Q: The target is the DNA transformation protein TfoX1 from Pseudomonadota.

Target sequence: MSQFVQSLHEVFERMGRIDARRMFGGHGIYHDGRMFALVVKDTLYLKADADTLAEFEKRGLPAFGYEREGRRTEMSYRQAPEEIFEDREEAMRWGRLAWEAALRAAAPKRVRGAAAKKRKGKAR

Starting minibinder: QEEAEAEGRGRFTREERREFRREFLRAIRAIRNIFRRARAQGRPLTEEEMDEIFFIFFLFYEFLYSQ

A model of the two together, with the target as the first chain:
């Protein structure tokens, strides 16, 4: 496990305990059993969603993505701002933003088809 | 017979195959555990669980193409 990944335990210590799980050439970063960040090539990406995306975009923080067959695919993860690596309070703040997005992503989808109000949503 | 798979070339390829197998089995177990957990709770996968699976597949493909 790289020194960069190992350092994340201390970086996020004010947020709480994290766990790094190796996955081929990268790591998933977990808190309370839920992935809120990922690491590829010693670059940390934090879970983002519609509620938090503006915070990342204000700083020009790029999305994690890859290109396959001329088509780019992006996950809902944004590069972490540099300041978290030297500022424990900022690490906690950004880590909580990512954690909250991961919690929303872990919520059961109760309003399926209700995008169309799906009048029959509860009767099934 | 002494020219067995101990040949230098075979040695490196064999090592890479063993590492791939370990990583692949780890990935399969992780995905299976995700599905098993959801099944035990009587629910579909969450977006977070789908993110984990997708990330595992992404890294799997990156691993294959970097070999």
């Amino acid at each position: 496990m790289s020194q960069f990944v190992q350092s994340l335990h201390e970086v996020f210590e004010r947020m709480g305990r994290i766990d790094a799980r190796r996955m081929f050439g990268g790591h998933g970063i977990y808190h309370d059993g839920r992935m809120f960040a990922l690491v590829v090539k010693d670059t940390l990406y934090l879970k983002a969603d519609a509620d938090t995306l503006a915070e990342f975009e204000k700083r020009g923080l790029p999305a994690f993505g890859y290109e396959r067959e001329g088509r780019r695919t992006e996950m809902s993860y944004r590069q972490a701002p540099e300041e978290i690596f030297e500022d424990r309070e900022e690490a906690m703040r950004w880590g909580r933003l990512a954690w909250e997005a991961a919690l929303r992503a872990a919520a059961p989808k109760r309003v399926r088809g209700a995008a169309a109000k799906k009048r029959k949503g509860k009767a099934r | 017979q002494e020219e067995a798979e101990a040949e230098g070339r075979g040695r490196f390829t064999r090592e890479e195959r063993r590492e791939f197998r370990r990583e692949f089995l780890r990935a399969i177990r992780a995905i299976r555990n995700i599905f098993r957990r959801a099944r035990a709770q009587g629910r579909p996968l969450t977006e977070e669980e789908m993110d984990e699976i997708f990330f595992i597949f992404f890294l799997f493909y990156e691993f294959l193409y970097s070999q």

A: All structures and effects on binding described here are computed, with none measured.

Q: What does E52D, in the binder's third helix, do?

A: It is predicted to impair binding severely. The binder's E52 hydrogen-bonds to target Y30 and rests against Y30 and M35, whereas the aspartate version cannot be placed reliably on the target. Aspartate keeps the charge but is one carbon shorter, so reach probably matters here. The starting design remains the template, meaning the best design so far, on which each substitution is made and judged.

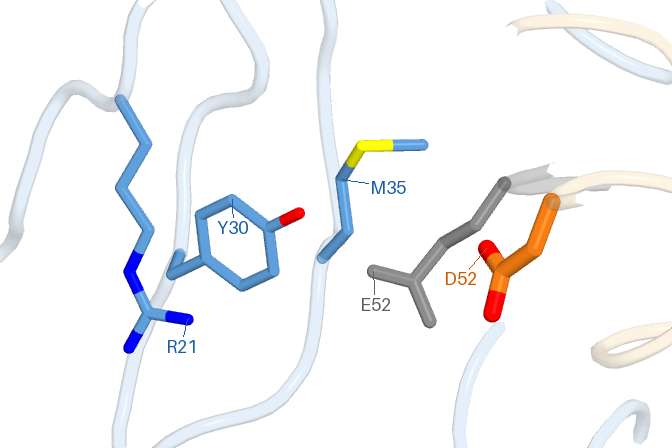
E52D beside target R21, Y30 and M35, with the old side chain gray, the new one orange and target residues blue. Dashes in these pictures mark polar contacts in a single prediction; the description keeps to bonds found in a majority of the models.

Q: What about its neighbor, with D51A?

A: This too is predicted to impair binding greatly, and the template stays. The binder's D51 forms a salt bridge with target K47, hydrogen-bonds to Y77, and lies against M75 and Y77. Alanine's methyl group can make neither polar interaction, which may be why no dependable complex emerges.

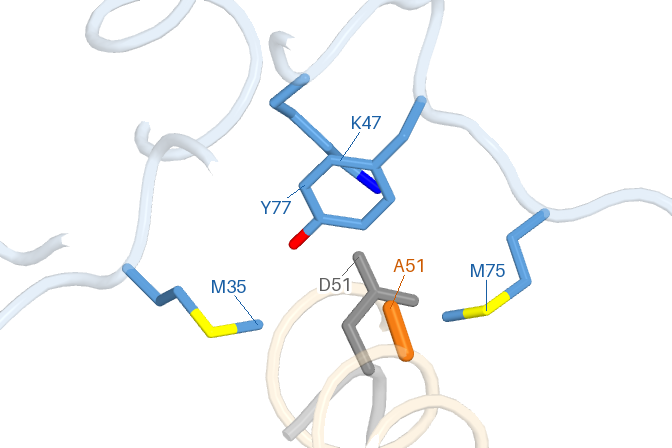
D51A with target M35, K47, M75 and Y77.

Q: Further along that helix, how does L59F fare?

A: It is predicted to impair binding and is dropped. The binder's L59 fits against target M23, F24 and G26. With phenylalanine, the binder's placement becomes uncertain. A broad, rigid ring may be hard to accommodate so near the target's backbone.

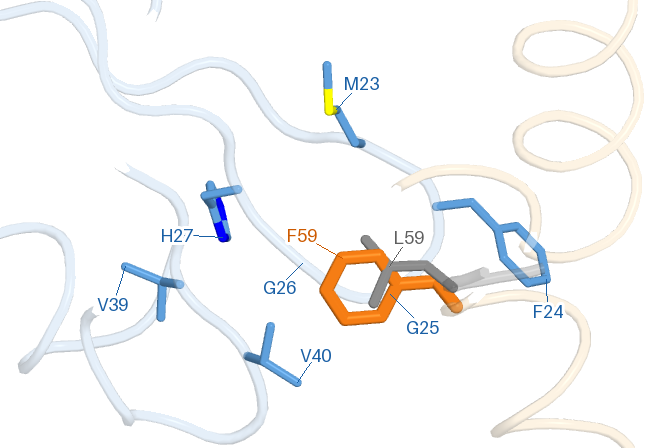
L59F among target M23, F24, G26 and V40.

Q: And F60G, one position on?

A: F60G is predicted to improve binding, so this design becomes the template. The binder's F60 lies against target F24, while glycine hardly reaches it. The contacts do not explain the gain, and glycine usually makes a helix less stable, but the ring appears to be dispensable.

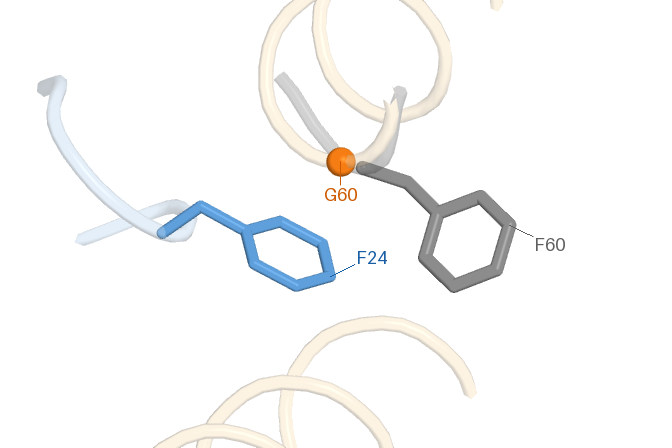
F60G next to target F24.

Q: What happens with E23T in the second helix and E47L in the third?

A: Together they are predicted to impair binding sharply, and neither is kept. In the template, binder E23 forms a salt bridge with target R22, touches target F24 and hydrogen-bonds to its backbone. Binder E47 rests on target A105, shares a backbone hydrogen bond with it, and pairs with K109. The new design has no trustworthy bound arrangement. Losing the salt bridges could contribute, but the two effects cannot be separated.

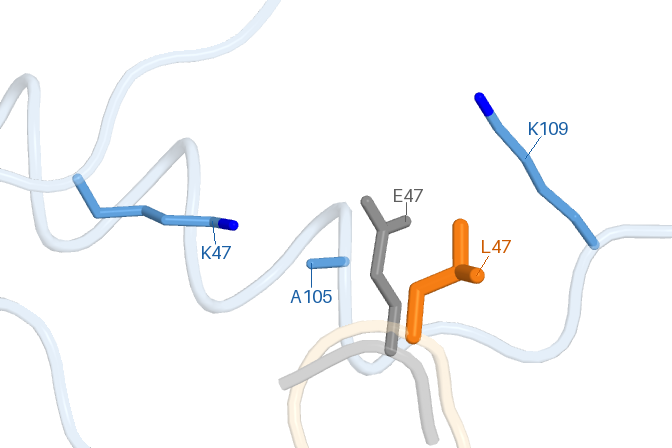
E47L near target K47, A105 and K109.

Q: What does E47N do by itself?

A: It is predicted to impair binding, so glutamate stays. Asparagine preserves the packing and backbone hydrogen bond with target A105 but loses the salt bridge to K109. Nearby, binder D51 loses its contact with target M75 and its hydrogen bond to Y77. A negative charge seems to help seat this end of the helix among the target's lysines.

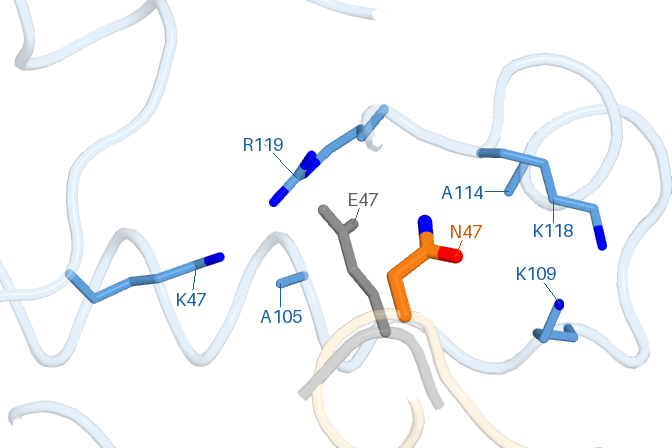
E47N with target residues including K47, A105 and K109.

Q: How does F58I, also in the third helix, turn out?

A: It is predicted to improve binding, and it joins F60G in the template. The binder's F58 touches target F64 and Y66, while isoleucine touches F64 and M75. Binder Y61 and E62 now both reach target Y66. The smaller side chain may keep the patch hydrophobic while letting its neighbors settle closer.

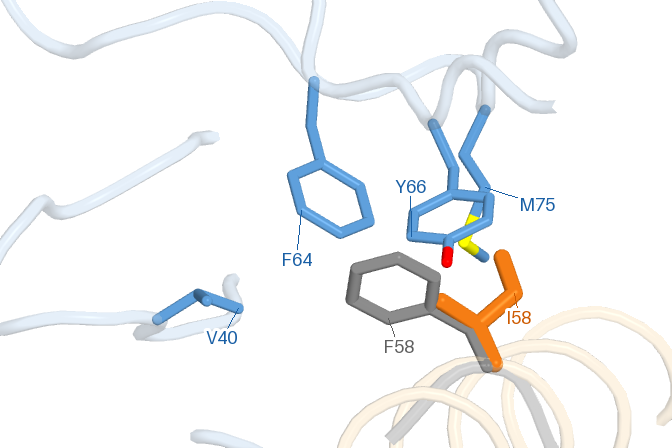
F58I among target V40, F64, Y66 and M75.

Q: What about F24W in the binder's second helix?

A: Tryptophan is predicted to impair binding and is not retained. The binder's F24 only grazes the target residue that is also called F24. Tryptophan makes fuller contact with it, but binder Y61 loses its contact with target Y66. The extra bulk may shift the binder at a cost elsewhere.

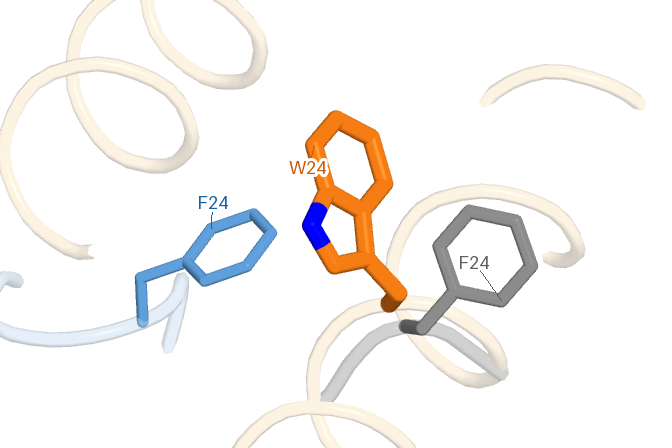
Binder substitution F24W beside the target's F24.

Q: And E23L, just before it?

A: Binding is predicted to stay about the same, and the template is unchanged. Leucine lies against target R22 and F24 as glutamate does, but lacks the salt bridge to R22 and the hydrogen bond to the F24 backbone. Those polar interactions apparently add little, or else hydrophobic contact makes up for them.

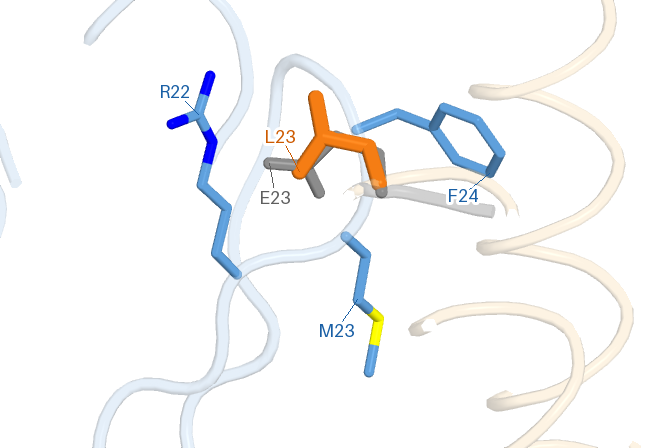
E23L with target R22, M23 and F24.

Q: What comes of E19A, a turn earlier in that helix?

A: It is predicted to leave binding essentially unchanged, and it is not carried forward. The binder's E19 forms a salt bridge with target R22, while alanine has no consistent contact with the target. As with E23L, one charge pair with R22 seems expendable, perhaps because another glutamate remains nearby.

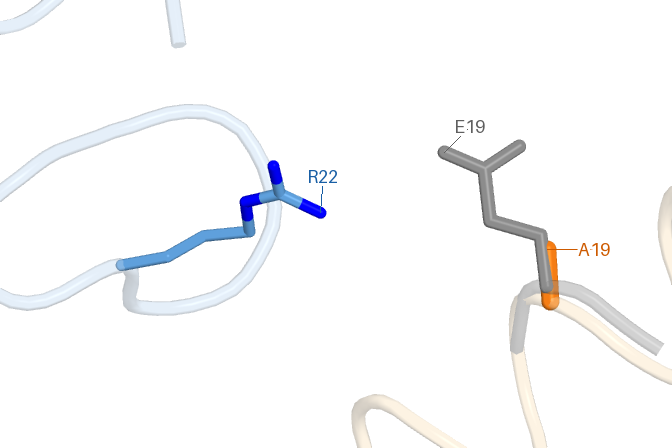
E19A beside target R22.

Q: Back in the third helix, what does E52Q do?

A: It is predicted to impair binding greatly, so the template keeps E52. Glutamine still rests against target Y30 and M35, but the hydrogen bond to Y30 disappears. Binder E48 also loses its packing against target A105, while binder E62 gains a salt bridge to target K41. Glutamine has the length without the charge, and aspartate the charge without the length, suggesting that this site needs both.

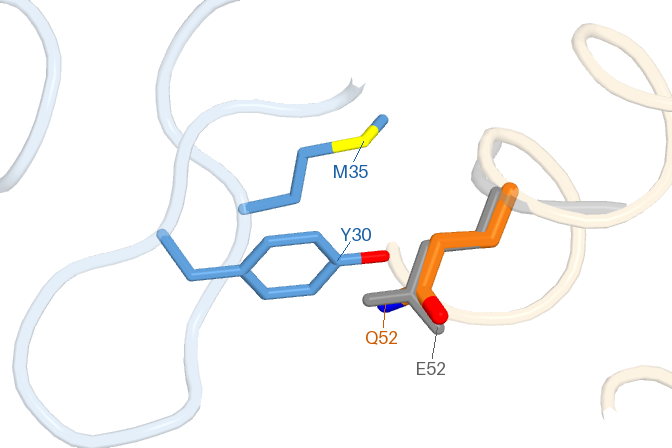
E52Q with target Y30 and M35.

Q: How about I56L, a turn further on?

A: This substitution is predicted to impair binding and is set aside. The binder's I56 touches target M23, and leucine touches both M23 and F24. Binder E48 gains a salt bridge with target R34 but stops packing against A105, and binder E62 loses contact with target Y66. The two side chains are the same size, so the different branching may nudge the helix out of position.

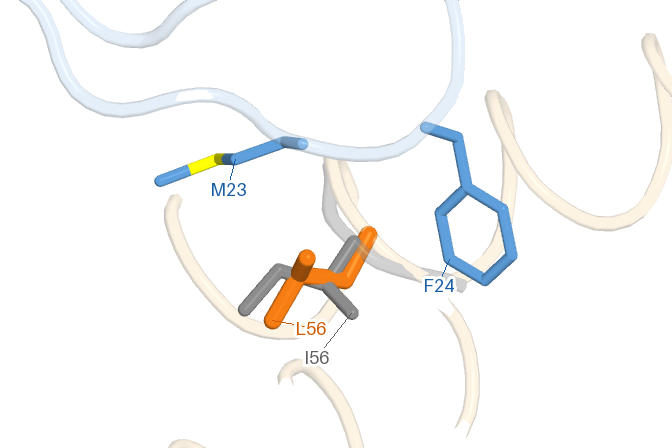
I56L beside target M23 and F24.

Q: What if E52Y and F55Y are made together in that helix?

A: The pair is predicted to impair binding severely, leaving the template as it is. At binder position 52, tyrosine gives up target Y30 and M35 and touches M23 instead. Binder F55 normally nestles among target M23, H27, L38, V40, F64 and M75. Tyrosine there keeps only M23, L38 and M75, adding a hydrogen bond to the target's F24 backbone.

Elsewhere, binder E48 and D51 lose their hydrogen bonds to target M35 and Y77, respectively, though E48 gains a salt bridge to R34. Target F24 loses binder A27 and gains binder I56. The interface seems to rearrange, and this design alone cannot show which substitution is responsible.

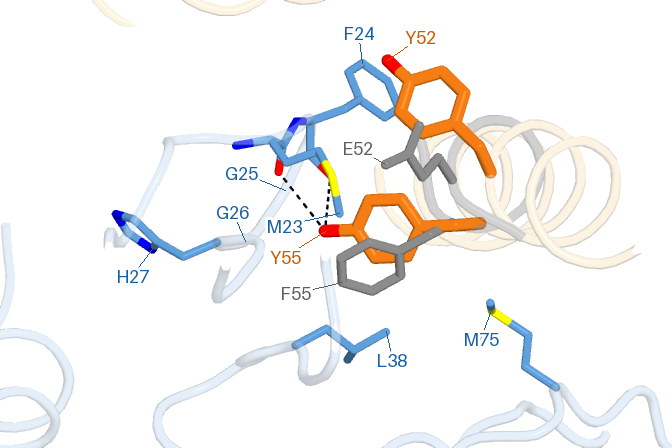
E52Y and F55Y with target residues including M23, F24, L38 and M75.

Q: What about E47I with E48F, at the start of the third helix?

A: They are predicted to impair binding strongly, and both are discarded. Each of these binder glutamates rests on target A105 and shares a backbone hydrogen bond with it. E48 also touches target R34 and A106 and hydrogen-bonds to the M35 backbone. With the replacements, no reliable binding position is found. Hydrophobic side chains probably suit this partly polar site poorly, though the share of each is unknown.

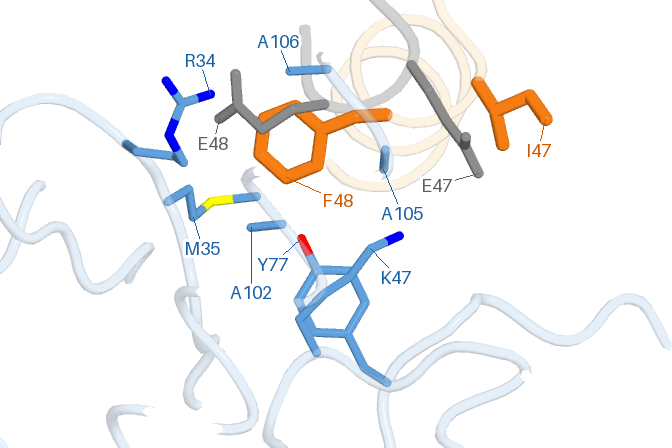
E47I and E48F near target R34, M35, K47, A105 and A106.

Q: What does F55Y do without another substitution?

A: Even alone, it is predicted to impair binding greatly, so F55 stays. Where the template seats its ring among target M23, H27, L38, V40, F64 and M75, this design cannot be positioned with confidence. Tyrosine adds only a hydroxyl group, which suggests that this largely hydrophobic pocket lacks room for it or cannot repay the cost of burying it.

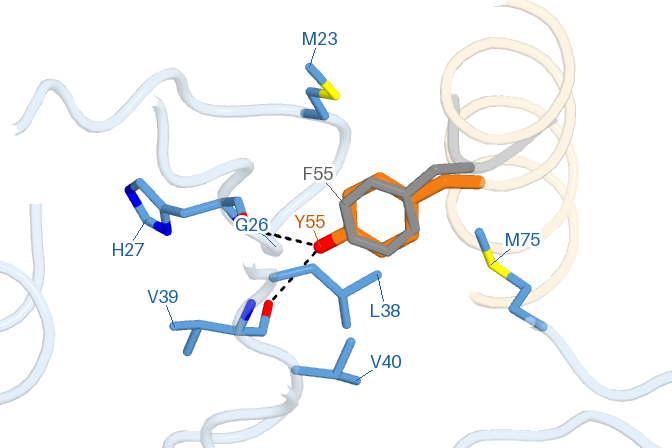
F55Y among target M23, H27, L38, V40 and M75.

Q: And E48R?

A: Arginine is predicted to impair binding severely and is not adopted. The binder's E48 sits against target R34, A105 and A106 and hydrogen-bonds to the M35 backbone. The new complex is too uncertain to assign contacts. A longer, positive side chain could be repelled by R34 and could not accept a hydrogen bond as glutamate does.

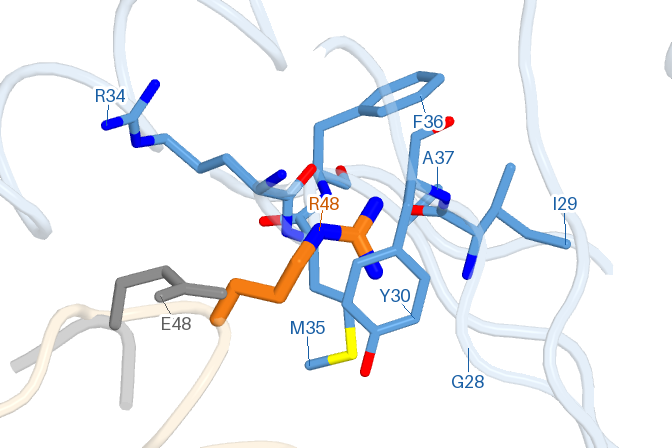
E48R laid onto the template's pose, with target residues including Y30, R34 and M35.

Q: How do A27G in the second helix and F63V in the third fare together?

A: This design is predicted to impair binding by a wide margin, and the template stands. Binder A27 and F63 both touch target F24, and with the smaller residues no clear bound arrangement emerges. Thinner packing could be the cause, as could weaker helices, since glycine and valine are both poor helix formers. Neither substitution is tested alone.

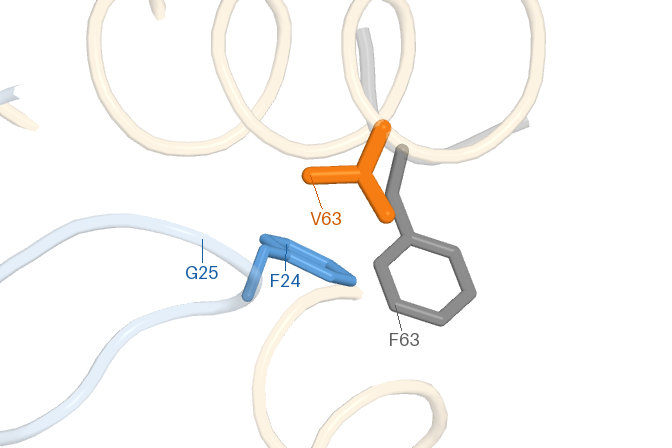
F63V beside target F24 and G25.

Q: What about E23S in the second helix with L59M in the third?

A: The combination is predicted to improve binding greatly, and both enter the template. Serine keeps contact with target F24 but gives up the hydrogen bond to its backbone and the interactions with R22. Methionine retains leucine's contacts with target M23, F24 and G26 and also reaches V40. Binder F55 gains contact with target G26, while binder E62 loses target Y66.

A slender, flexible methionine may fit where the rigid ring of L59F does not. However, the substitutions arrive together, so neither can be given the credit.

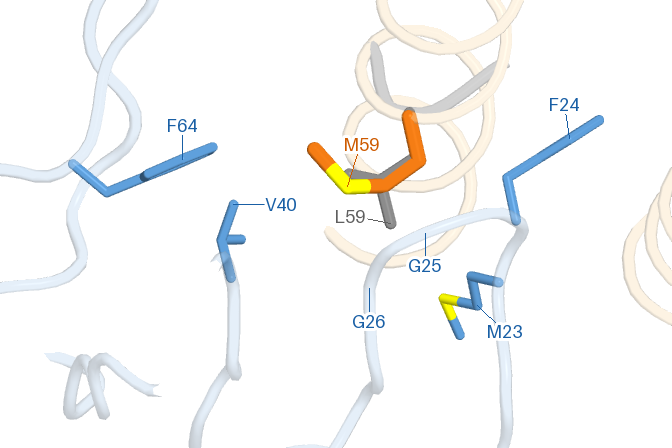
L59M among target M23, F24, G26, V40 and F64.

Q: What does Y65F do, near the end of the third helix?

A: It is predicted to make little difference to binding, so Y65 stays. Neither ring makes lasting contact with the target, which probably explains why a hydroxyl group matters so much less here than at binder position 55.

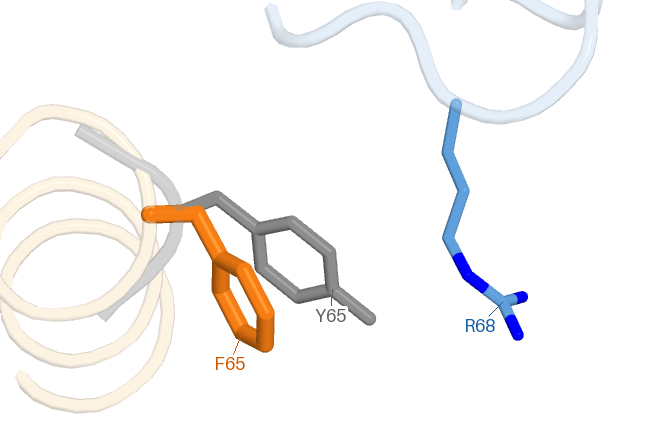
Y65F with target R68.

Q: Which design comes out best overall?

A: It is the one carrying E23S, F58I, L59M and F60G. Together these are predicted to improve binding greatly over the start, and the interface is modelled with confidence.

Final sequence: QEEAEAEGRGRFTREERREFRRSFLRAIRAIRNIFRRARAQGRPLTEEEMDEIFFIFIMGYEFLYSQ

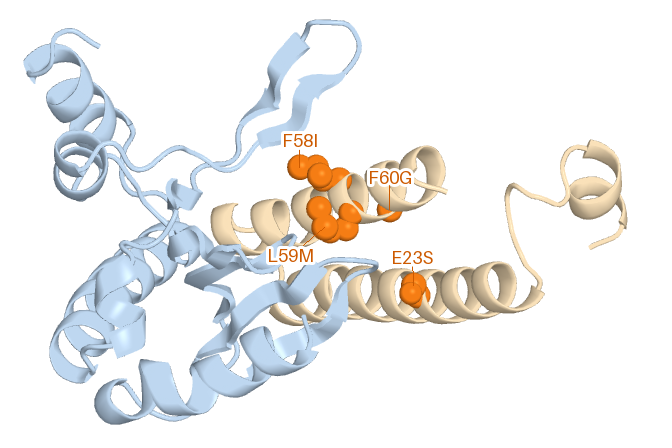
The whole final complex, with the target pale blue, the binder pale orange and side chains that differ from the start as orange spheres.

Q: What does this target want from a binder?

A: The predictions favor an interface carried mainly by the binder's third helix, with an acidic stretch followed by a hydrophobic one. In the acidic stretch, binder E47 and D51 pair with target K47 in the final complex, and D51 also hydrogen-bonds to Y77. Binder E48 engages the target backbone at M35 and A105, and binder E52 hydrogen-bonds to target Y30, apparently needing both its length and its charge.

In the hydrophobic stretch, they favor phenylalanine at binder position 55, filling the pocket around target L38, V40, F64 and M75. Beside it they favor isoleucine at 56 and 58, and methionine at 59, tested only with serine at 23. Glycine is preferred to phenylalanine at 60. The individual salt bridges to target R22 and the hydroxyl of binder Y65 appear optional.

The predictions argue against shortening, neutralizing or reversing the acidic side chains of the third helix's contact stretch, adding a hydroxyl at 55, placing phenylalanine at 59 or tryptophan at binder position 24, and shrinking A27 and F63 together.